# Substitutions in a minibinder against a bacterial PIN domain-containing protein

The target was a PIN domain-containing protein from bacteria.

Target sequence: MKKTPRIPVVFFNASVILAGLSSAKGGSAKLLNFVRENRIKGIISDIILDEVERRAEKIGKTEEFAQKETLKIFKFILSPPSLEAVEKFSNIVSDQGDQHVLASAREAKSNYLVSLDKKHILSLKNKIRKFKICSPKELIEFLAEKAPLINP

Starting binder sequence: SREKKIEVVKELIEEAKKEGKSTEIIEILLKLVKSGKDLLKESMKAIKGMSESDKTVFKSALMKVIMRAR

Predicted structure:
């Protein structure tokens, strides 16, 4: 009996969701489709959901549209992370807004954290060992490298 | 800023009132923001005696304050 490859567990930063809802093309939109198709297990927190809703106008969408579309895509929505986990990441990053995403990705036991935040999140690739921090493009490349081993 | 954080907490209180929900837990957060002390550390102290549902309400409000006041 052949083993089915495990699908990656991916925690999504709000920026990636907003980018994917803003344009049907590009890496972020492709990753949202991978979540819809169960090719990756997409996880967010209710904090990420709130952030997507509040920033929806920046992509020309209503909060209601962004909420509904995000909930159609993401079936795994975590409660806010423990404050102890947030505090632990405060030793690595100073921006409290970034600490919650790191803490939630860790508590979700994610394989990947996908983000477009080059300054605060992607810069941490070599400092975080519990999950792999990557851009949408990098994640797609990683998945493509593994996909040739999966019989189409 | 602290002033922006206070504004956000007050908005969350008004949202809860409009939904017919208790504001007690969110009002605790307001007092911590107004104190000017380290918000994360004071929040960790404040939630120790809360039920799990109250902790969830508090943490959600705290993270919304942090994110919306950025």
């Amino acid at each position: 009996m052949k083993k089915t490859p495990r699908i990656p567990v991916v925690f999504f930063n709000a920026s990636v969701i907003l980018a994917g809802l803003s344009s049907a093309k590009g890496g972020s939109a492709k990753l949202l489709n991978f979540v819809r198709e169960n090719r990756i297990k997409g996880i967010i927190s209710d904090i990420i959901l709130d952030e997507v809703e509040r920033r929806a106008e920046k992509i020309g969408k209503t909060e209601e549209f962004a909420q509904k579309e995000t909930l159609k895509i993401f079936k795994f929505i975590l409660s806010p992370p423990s404050l102890e986990a947030v505090e632990k990441f405060s030793n690595i990053v100073s921006d409290q807004g970034d600490q919650h995403v790191l803490a939630s990705a860790r508590e979700a036991k994610s394989n990947y954290l996908v983000s477009l935040d080059k300054k605060h999140i992607l810069s941490l690739k070599n400092k975080i060992r519990k999950f792999k921090i990557c851009s949408p493009k990098e994640l797609i490349e990683f998945l493509a490298e593994k996909a040739p081993l999966i019989n189409p | 800023s602290r002033e922006k954080k206070i504004e956000v907490v007050k908005e969350l209180i008004e949202e809860a009132k409009k939904e017919g929900k208790s504001t007690e837990i969110i009002e605790i957060l307001l007092k911590l923001v107004k104190s000017g002390k380290d918000l994360l550390k004071e929040s960790m102290k404040a939630i120790k005696g809360m039920s799990e549902s109250d902790k969830t309400v508090f943490k959600s409000a705290l993270m919304k304050v942090i994110m919306r006041a950025r």

All structures were computed, and the effect of each substitution was judged from the predicted interface rather than measured.

## Design 1: Met44→Lys + Val65→Ala

Met44→Lys + Val65→Ala was predicted to improve binding over the starting design. In the binder's third helix, Met44 had rested against the target's Leu83, Glu84 and Glu87. Lysine still lay against Leu83 and Glu84, and its positive tip formed a salt bridge with Glu87. Position 65, in the binder's fourth helix, made no lasting target contact as either valine or alanine. The charge pairing was chemically reasonable, but the gain could not be assigned to either substitution alone. Both were kept, and this became the working design.

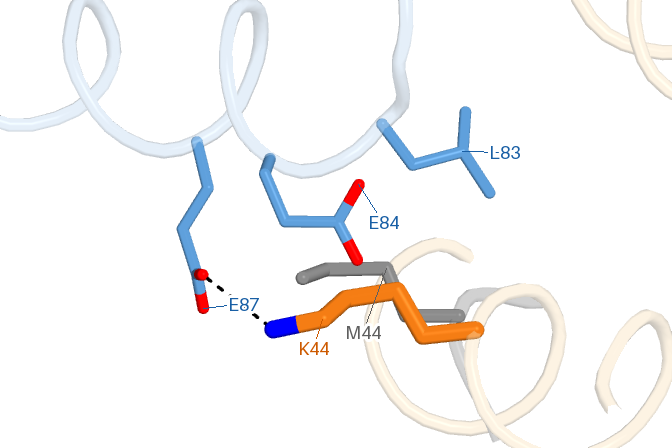
Met44→Lys, with the old side chain in gray, the new one in orange and the target's Leu83, Glu84 and Glu87 in blue. Here and below, any dashes link polar atoms that lie close in one sampled model; the text counts only contacts that most of the models share.

## Design 2: Lys59→Ser + Arg70→Lys

Together, Lys59→Ser + Arg70→Lys were predicted to be severely damaging. Lys59, in the fourth helix, had touched the target's Pro80 and Leu83 and hydrogen-bonded to the Pro80 backbone, whereas serine only leaned on Pro80. Arg70, at the binder's end, had formed salt bridges with the target's Asp95 and Asp98, lain against Gly97 and His120, and hydrogen-bonded to His120. Lysine retained just the Asp95 bridge, probably because its small amino group cannot span partners as arginine's broad guanidinium does. Binder Leu40 also lost the target's Leu83 and Glu87. Either substitution could have been costly, and neither was kept.

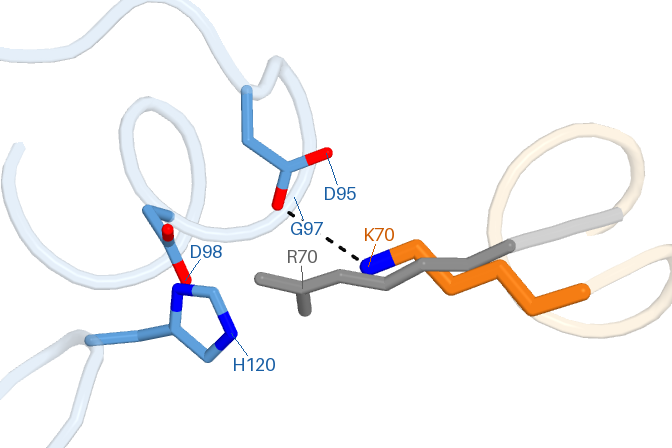
Arg70→Lys beside the target's Asp95, Gly97, Asp98 and His120.

## Design 3: Leu40→Glu + Ile47→Phe

Leu40→Glu + Ile47→Phe, both in the binder's third helix, was predicted to impair binding greatly. Leu40 had covered the target's Leu83 and Glu87. Glutamate gave up that packing and put a negative charge near Glu87, where repulsion would be expected. The binder's Ile47 had also sat against target Leu83, which the bulkier phenylalanine only grazed. Binder Lys44 and Lys59 lost Leu83 too, and Arg70 lost its hydrogen bond to target His120. Uncovering Leu83 and bringing like charges together were both plausible causes. The working design stayed as it was.

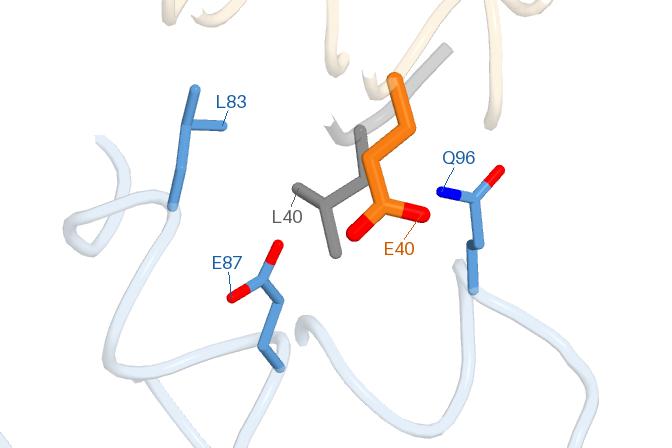
Leu40→Glu with the target's Leu83, Glu87 and Gln96.

## Design 4: Met63→Phe

The single substitution Met63→Phe was predicted to be advantageous. From the fourth helix, methionine had reached the target's Ile47 and His100. Phenylalanine held these contacts and extended to Leu83 and Val86. Its broad, rigid ring appeared to fill this largely hydrophobic part of the target more completely than the slender methionine. With no other substitution involved, the gain belonged to Phe63, which entered the working design.

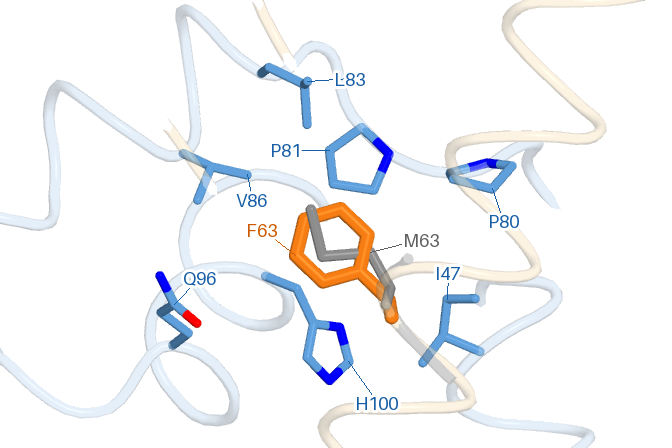
Met63→Phe among target residues including Ile47, Leu83, Val86 and His100.

## Design 5: Leu32→Val + Val57→Met

Leu32→Val + Val57→Met was predicted to be tolerated, with about the same result as the working design. Neither position 32 in the second helix nor position 57 in the fourth engaged the target consistently, before or after. Elsewhere, binder Ser60 gained a hydrogen bond to target Asp46, while binder Leu40 slipped off target Leu83. These shifts brought no net benefit, and the pair was not carried forward.

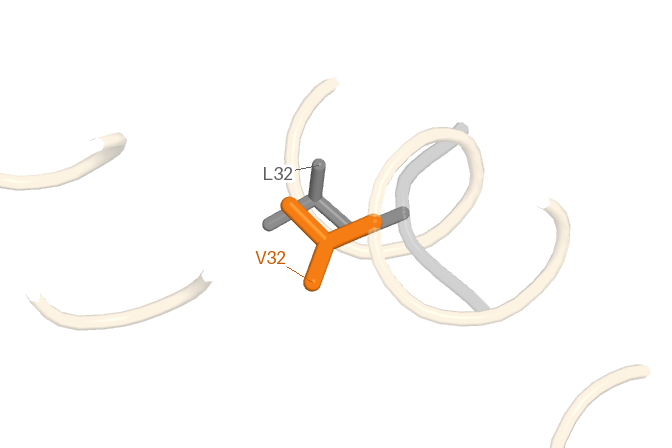
Leu32→Val, with no target residue near enough to be drawn.

## Design 6: Val8→Ala + Ile25→Pro

Binding was predicted to improve with Val8→Ala + Ile25→Pro. These positions, in the first and second helices, had no persistent target contact with either the old or the new side chains. The interface shifted instead along the binder's fourth helix: Ser60 gained a hydrogen bond to target Asp46, Lys64 settled against the same aspartate, and Lys59 lost its hydrogen bond to the backbone of target Pro80. The substitutions may have adjusted how the helices sat together, but the contacts gave no direct explanation. Both joined the working design.

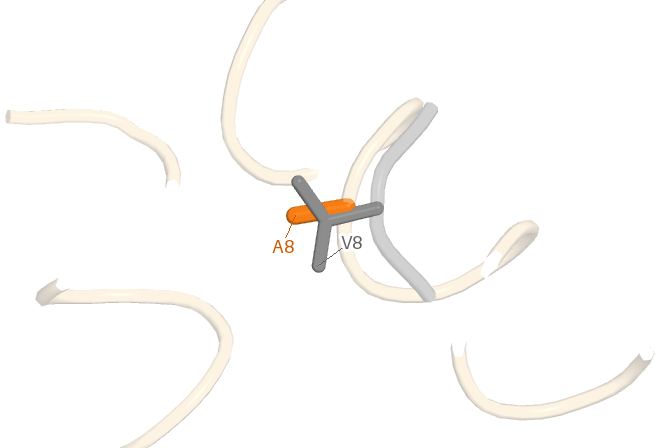
Val8→Ala, at a site too far from the target for any of its residues to appear.

## Design 7: Ser60→Tyr + Arg68→Lys

Ser60→Tyr + Arg68→Lys, both in the fourth helix, was predicted to impair binding. Tyrosine exchanged serine's hydrogen bond to target Asp46 for packing against the target's Asp46, Ile47 and Pro80. Arg68 had formed a salt bridge with target Asp50 and lain alongside target Arg54 despite their like charges, whereas lysine lost the bridge and scarcely reached Arg54. Binder Lys64 also left Asp46, although Lys59 regained its bond to the Pro80 backbone. The added packing apparently did not repay the lost polar contacts with the aspartates, but the two substitutions could not be judged separately. Both were dropped.

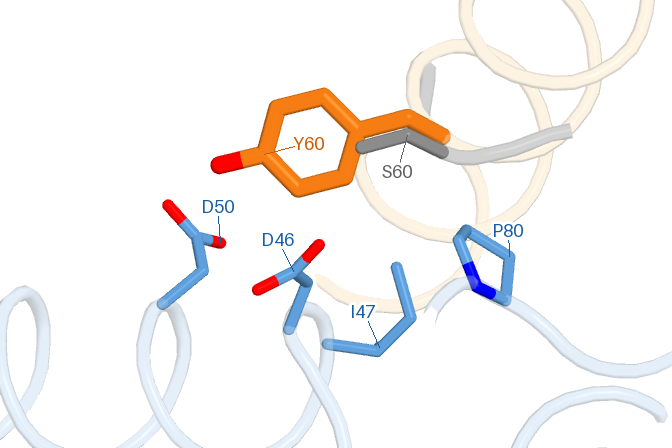
Ser60→Tyr facing the target's Asp46, Ile47, Asp50 and Pro80.

## Design 8: Leu40→Val

Leu40→Val was predicted to leave binding essentially unchanged. Leucine had contacted the target's Leu83, Val86 and Glu87. The shorter valine kept Val86 and Glu87 and touched Gln96 in place of Leu83, while binder Lys44 picked up target Glu84. A smaller hydrophobic side chain thus seemed sufficient here, suggesting that the trouble in Design 3 went beyond this position's loss of Leu83. The working design retained leucine.

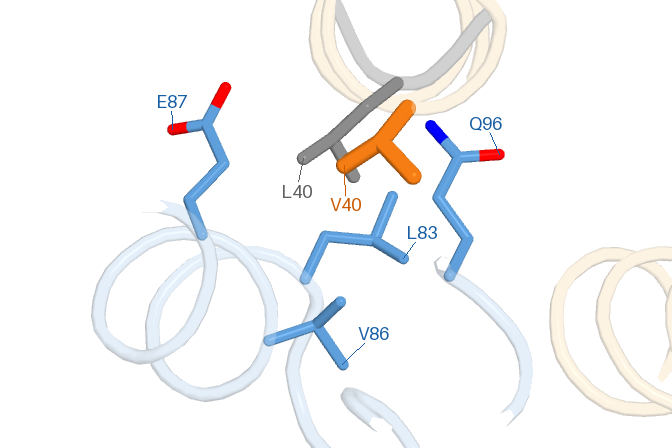
Leu40→Val next to the target's Leu83, Val86, Glu87 and Gln96.

## Design 9: Met67→His

In the fourth helix, Met67→His was predicted to be damaging. Methionine had lain over the target's Gly97 and His100. Histidine instead hydrogen-bonded to Glu51 and His100 and rested on Glu51, and binder Lys5 gained a hydrogen bond to target Gln96. Polar groups must shed water to pair at an interface, so these bonds may have been worth less than the close fit of a flexible, nonpolar side chain over the glycine. Met67 was retained.

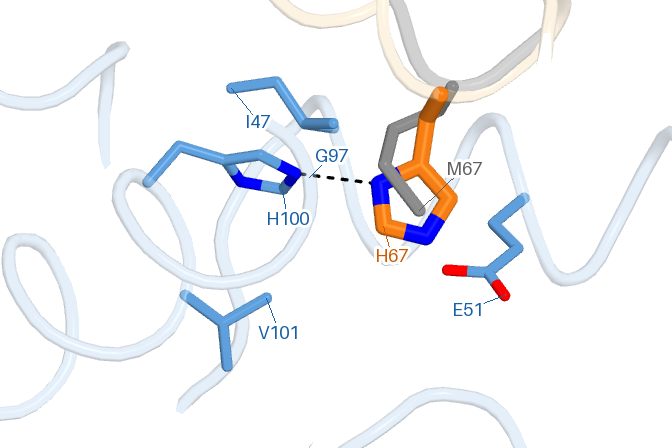
Met67→His with the target's Ile47, Glu51, Gly97, His100 and Val101.

## Design 10: Glu7→Ala + Lys44→Met

The combination Glu7→Ala + Lys44→Met was predicted to be tolerated, without a gain. Position 7, in the first helix, had no stable target contact in either form. Restoring methionine at position 44 removed the salt bridge to target Glu87, but preserved packing against Leu83 and Glu87 and added Glu84. The bridge therefore looked dispensable, unless the alanine was compensating for it. Neither substitution was adopted.

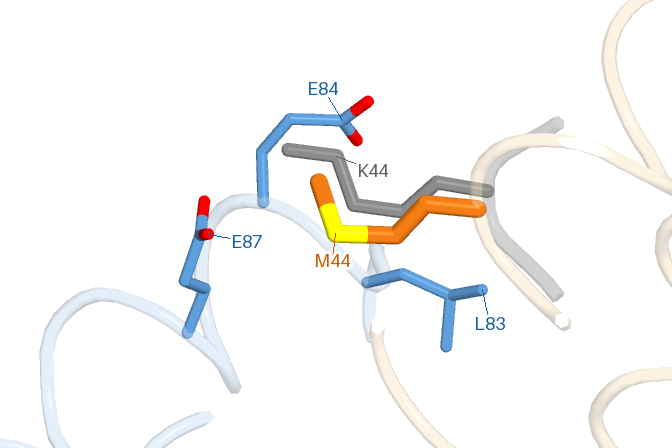
Lys44→Met beside the target's Leu83, Glu84 and Glu87.

## Design 11: Lys44→Met

On its own, Lys44→Met was also predicted to be neutral. Methionine again traded the salt bridge for contact across the target's Leu83, Glu84 and Glu87, so no compensation from position 7 was needed. The packing shared by lysine and methionine probably mattered more than the charge. This also cautioned against crediting the bridge for Design 1, although the binder had since changed elsewhere. Lys44 stayed in the working design.

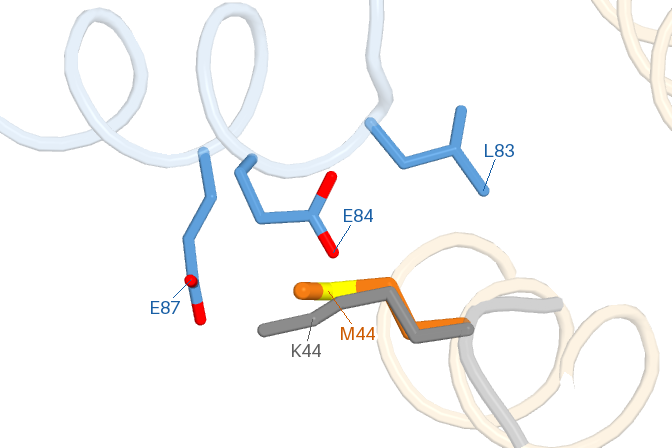
Lys44→Met as a lone substitution, with the target's Leu83, Glu84 and Glu87.

## Design 12: Lys64→Leu

Lys64→Leu was predicted to impair binding. Lysine, in the fourth helix, had lain against the target's Asp46 and Asp50. Leucine kept Asp50 but touched the target's Ile47 in place of Asp46, and binder Ser60 lost its hydrogen bond to Asp46. Even without a salt bridge, a flexible, positively charged side chain probably suited this acidic surface better than a branched hydrocarbon. The substitution was set aside.

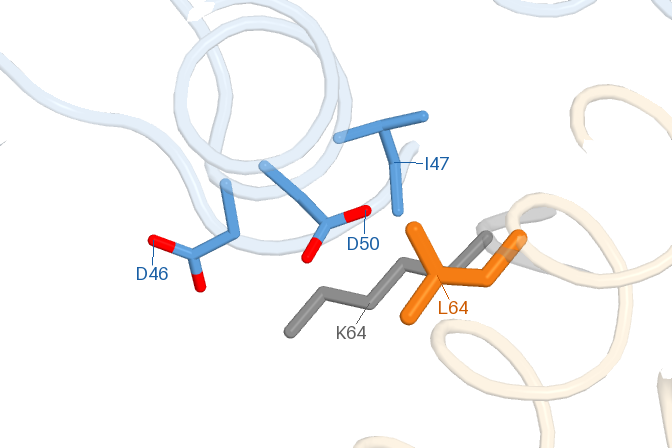
Lys64→Leu near the target's Asp46, Ile47 and Asp50.

## Design 13: Lys64→Tyr

At the same position, Lys64→Tyr was predicted to be damaging as well. Tyrosine left the target's Asp46 and Asp50 and leaned on Arg54. Its binder neighbours also lost contacts: Ser60 its hydrogen bond to Asp46, Arg68 its salt bridge with Asp50, and Met67 its packing against target His100. New contacts from binder Lys44, Thr56 and Lys59, to the target's Glu84, Pro80 and Pro81 backbone respectively, did not compensate. The bulky ring seemed to unsettle the fourth helix along the acidic patch, and Lys64 was kept.

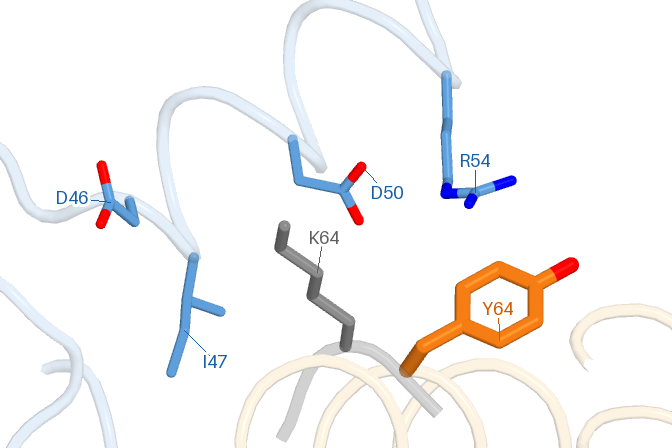
Lys64→Tyr with the target's Asp46, Ile47, Asp50 and Arg54.

## Design 14: Ser43→Val + Phe63→Val

Ser43→Val + Phe63→Val was predicted to impair binding severely. Position 43, in the third helix, only brushed target Leu83 as either residue. At position 63, valine still reached the target's Ile47 and His100 but fell short of Leu83 and Val86. Binder Leu40 lost those same residues and Lys44 lost Leu83, while Lys64 gained the target's Ile47. Given Design 4, removal of the aromatic ring was the likelier cause, although a contribution from Val43 could not be excluded. Both substitutions were discarded.

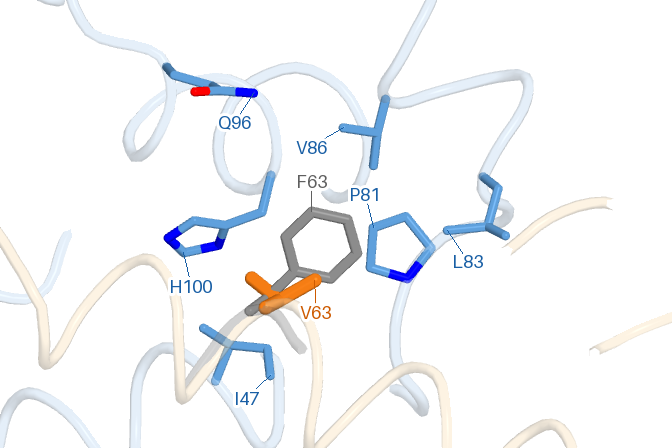
Phe63→Val among target residues including Ile47, Leu83, Val86 and His100.

## Design 15: Lys44→Ile

Predicted binding was about the same with Lys44→Ile. Isoleucine could not form lysine's salt bridge to target Glu87, but still sat against both Leu83 and Glu87. As with methionine, enough hydrocarbon to cover these residues appeared to be sufficient. The working design was left unchanged.

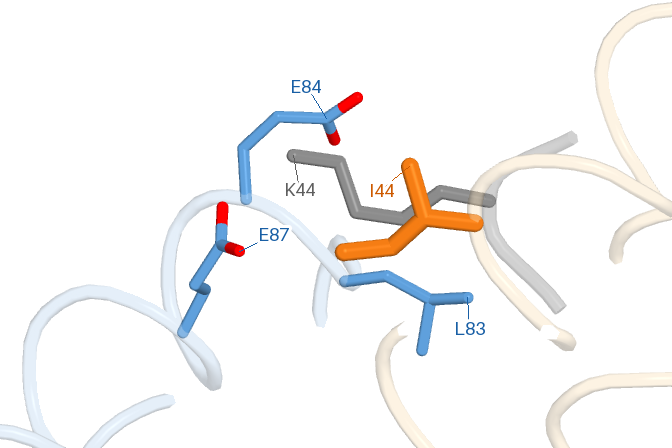
Lys44→Ile alongside the target's Leu83, Glu84 and Glu87.

## Design 16: Lys59→Ile

Lys59→Ile was predicted to be tolerated but offered no advantage. Isoleucine reproduced lysine's packing against the target's Pro80 and Leu83. Binder Thr56 and Ser60 gained contact with Pro80, while Leu40 lost the target's Val86 and Glu87. Lysine thus seemed to serve here mainly through its carbon chain, which isoleucine could replace and the short serine of Design 2 perhaps could not. The substitution was not carried forward.

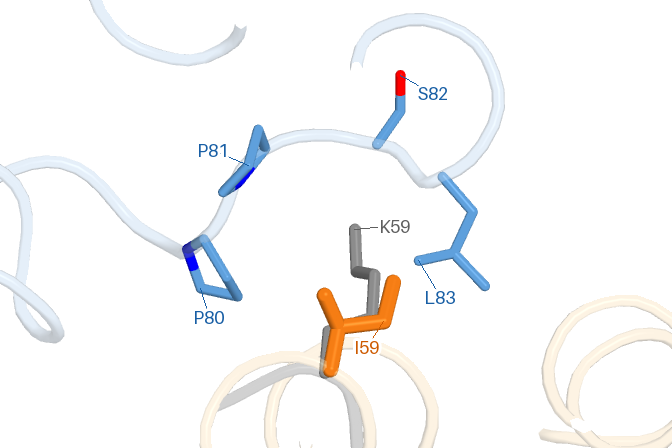
Lys59→Ile by the target's Pro80, Pro81, Ser82 and Leu83.

## The final design

Design 6 was the best overall, carrying Val8→Ala + Ile25→Pro + Lys44 in place of methionine + Met63→Phe + Val65→Ala. It was predicted to bind far better than the starting design, and its interface was modelled with confidence. The third and fourth helices and the terminal Arg70 supplied nearly all the contacts, joined by a salt bridge from binder Glu11 to target Arg54.

Final binder sequence: SREKKIEAVKELIEEAKKEGKSTEPIEILLKLVKSGKDLLKESKKAIKGMSESDKTVFKSALFKAIMRAR

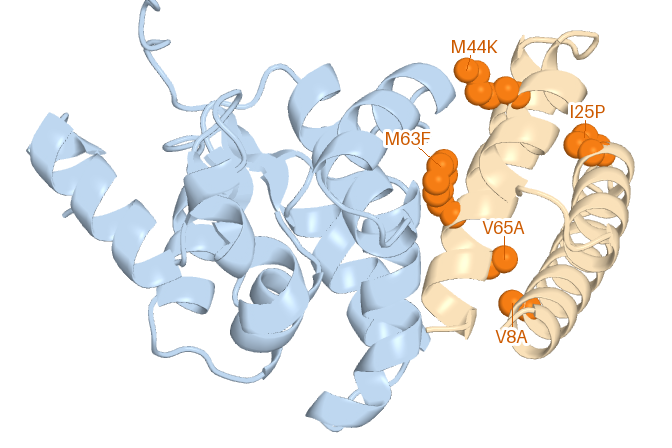
The final complex, with the target in pale blue, the binder in pale orange and the side chains that differ from the start as orange spheres.

## What the predictions favored

The predictions favored thorough nonpolar coverage of the target's Ile47, Leu83, Val86 and His100. Phenylalanine at binder position 63 spanned this surface and gave the only gain traceable to a single substitution. Around it, binder positions 40, 44, 47 and 59 enclosed Leu83. Leucine or valine served at 40, lysine, methionine or isoleucine at 44, isoleucine at 47, and lysine or isoleucine at 59. Methionine was preferred to histidine at 67, over the target's Gly97 and His100.

The target's aspartates appeared to favor polar and positive partners: binder Ser60 and Lys64 at Asp46, Lys64 and Arg68 at Asp50, and Arg70 at Asp95 and Asp98. Of these, only Lys64 was tested alone, and both leucine and tyrosine were disfavored there.

On the less certain evidence of paired substitutions, the predictions also argued against a negative charge at binder position 40, aromatic bulk at 47 or 60, serine at 59, valine at 63, and lysine in place of Arg68 or Arg70. New hydrogen bonds or extra packing did not by themselves improve predicted binding, whereas one pair of substitutions outside the interface, giving Ala8 and Pro25, did.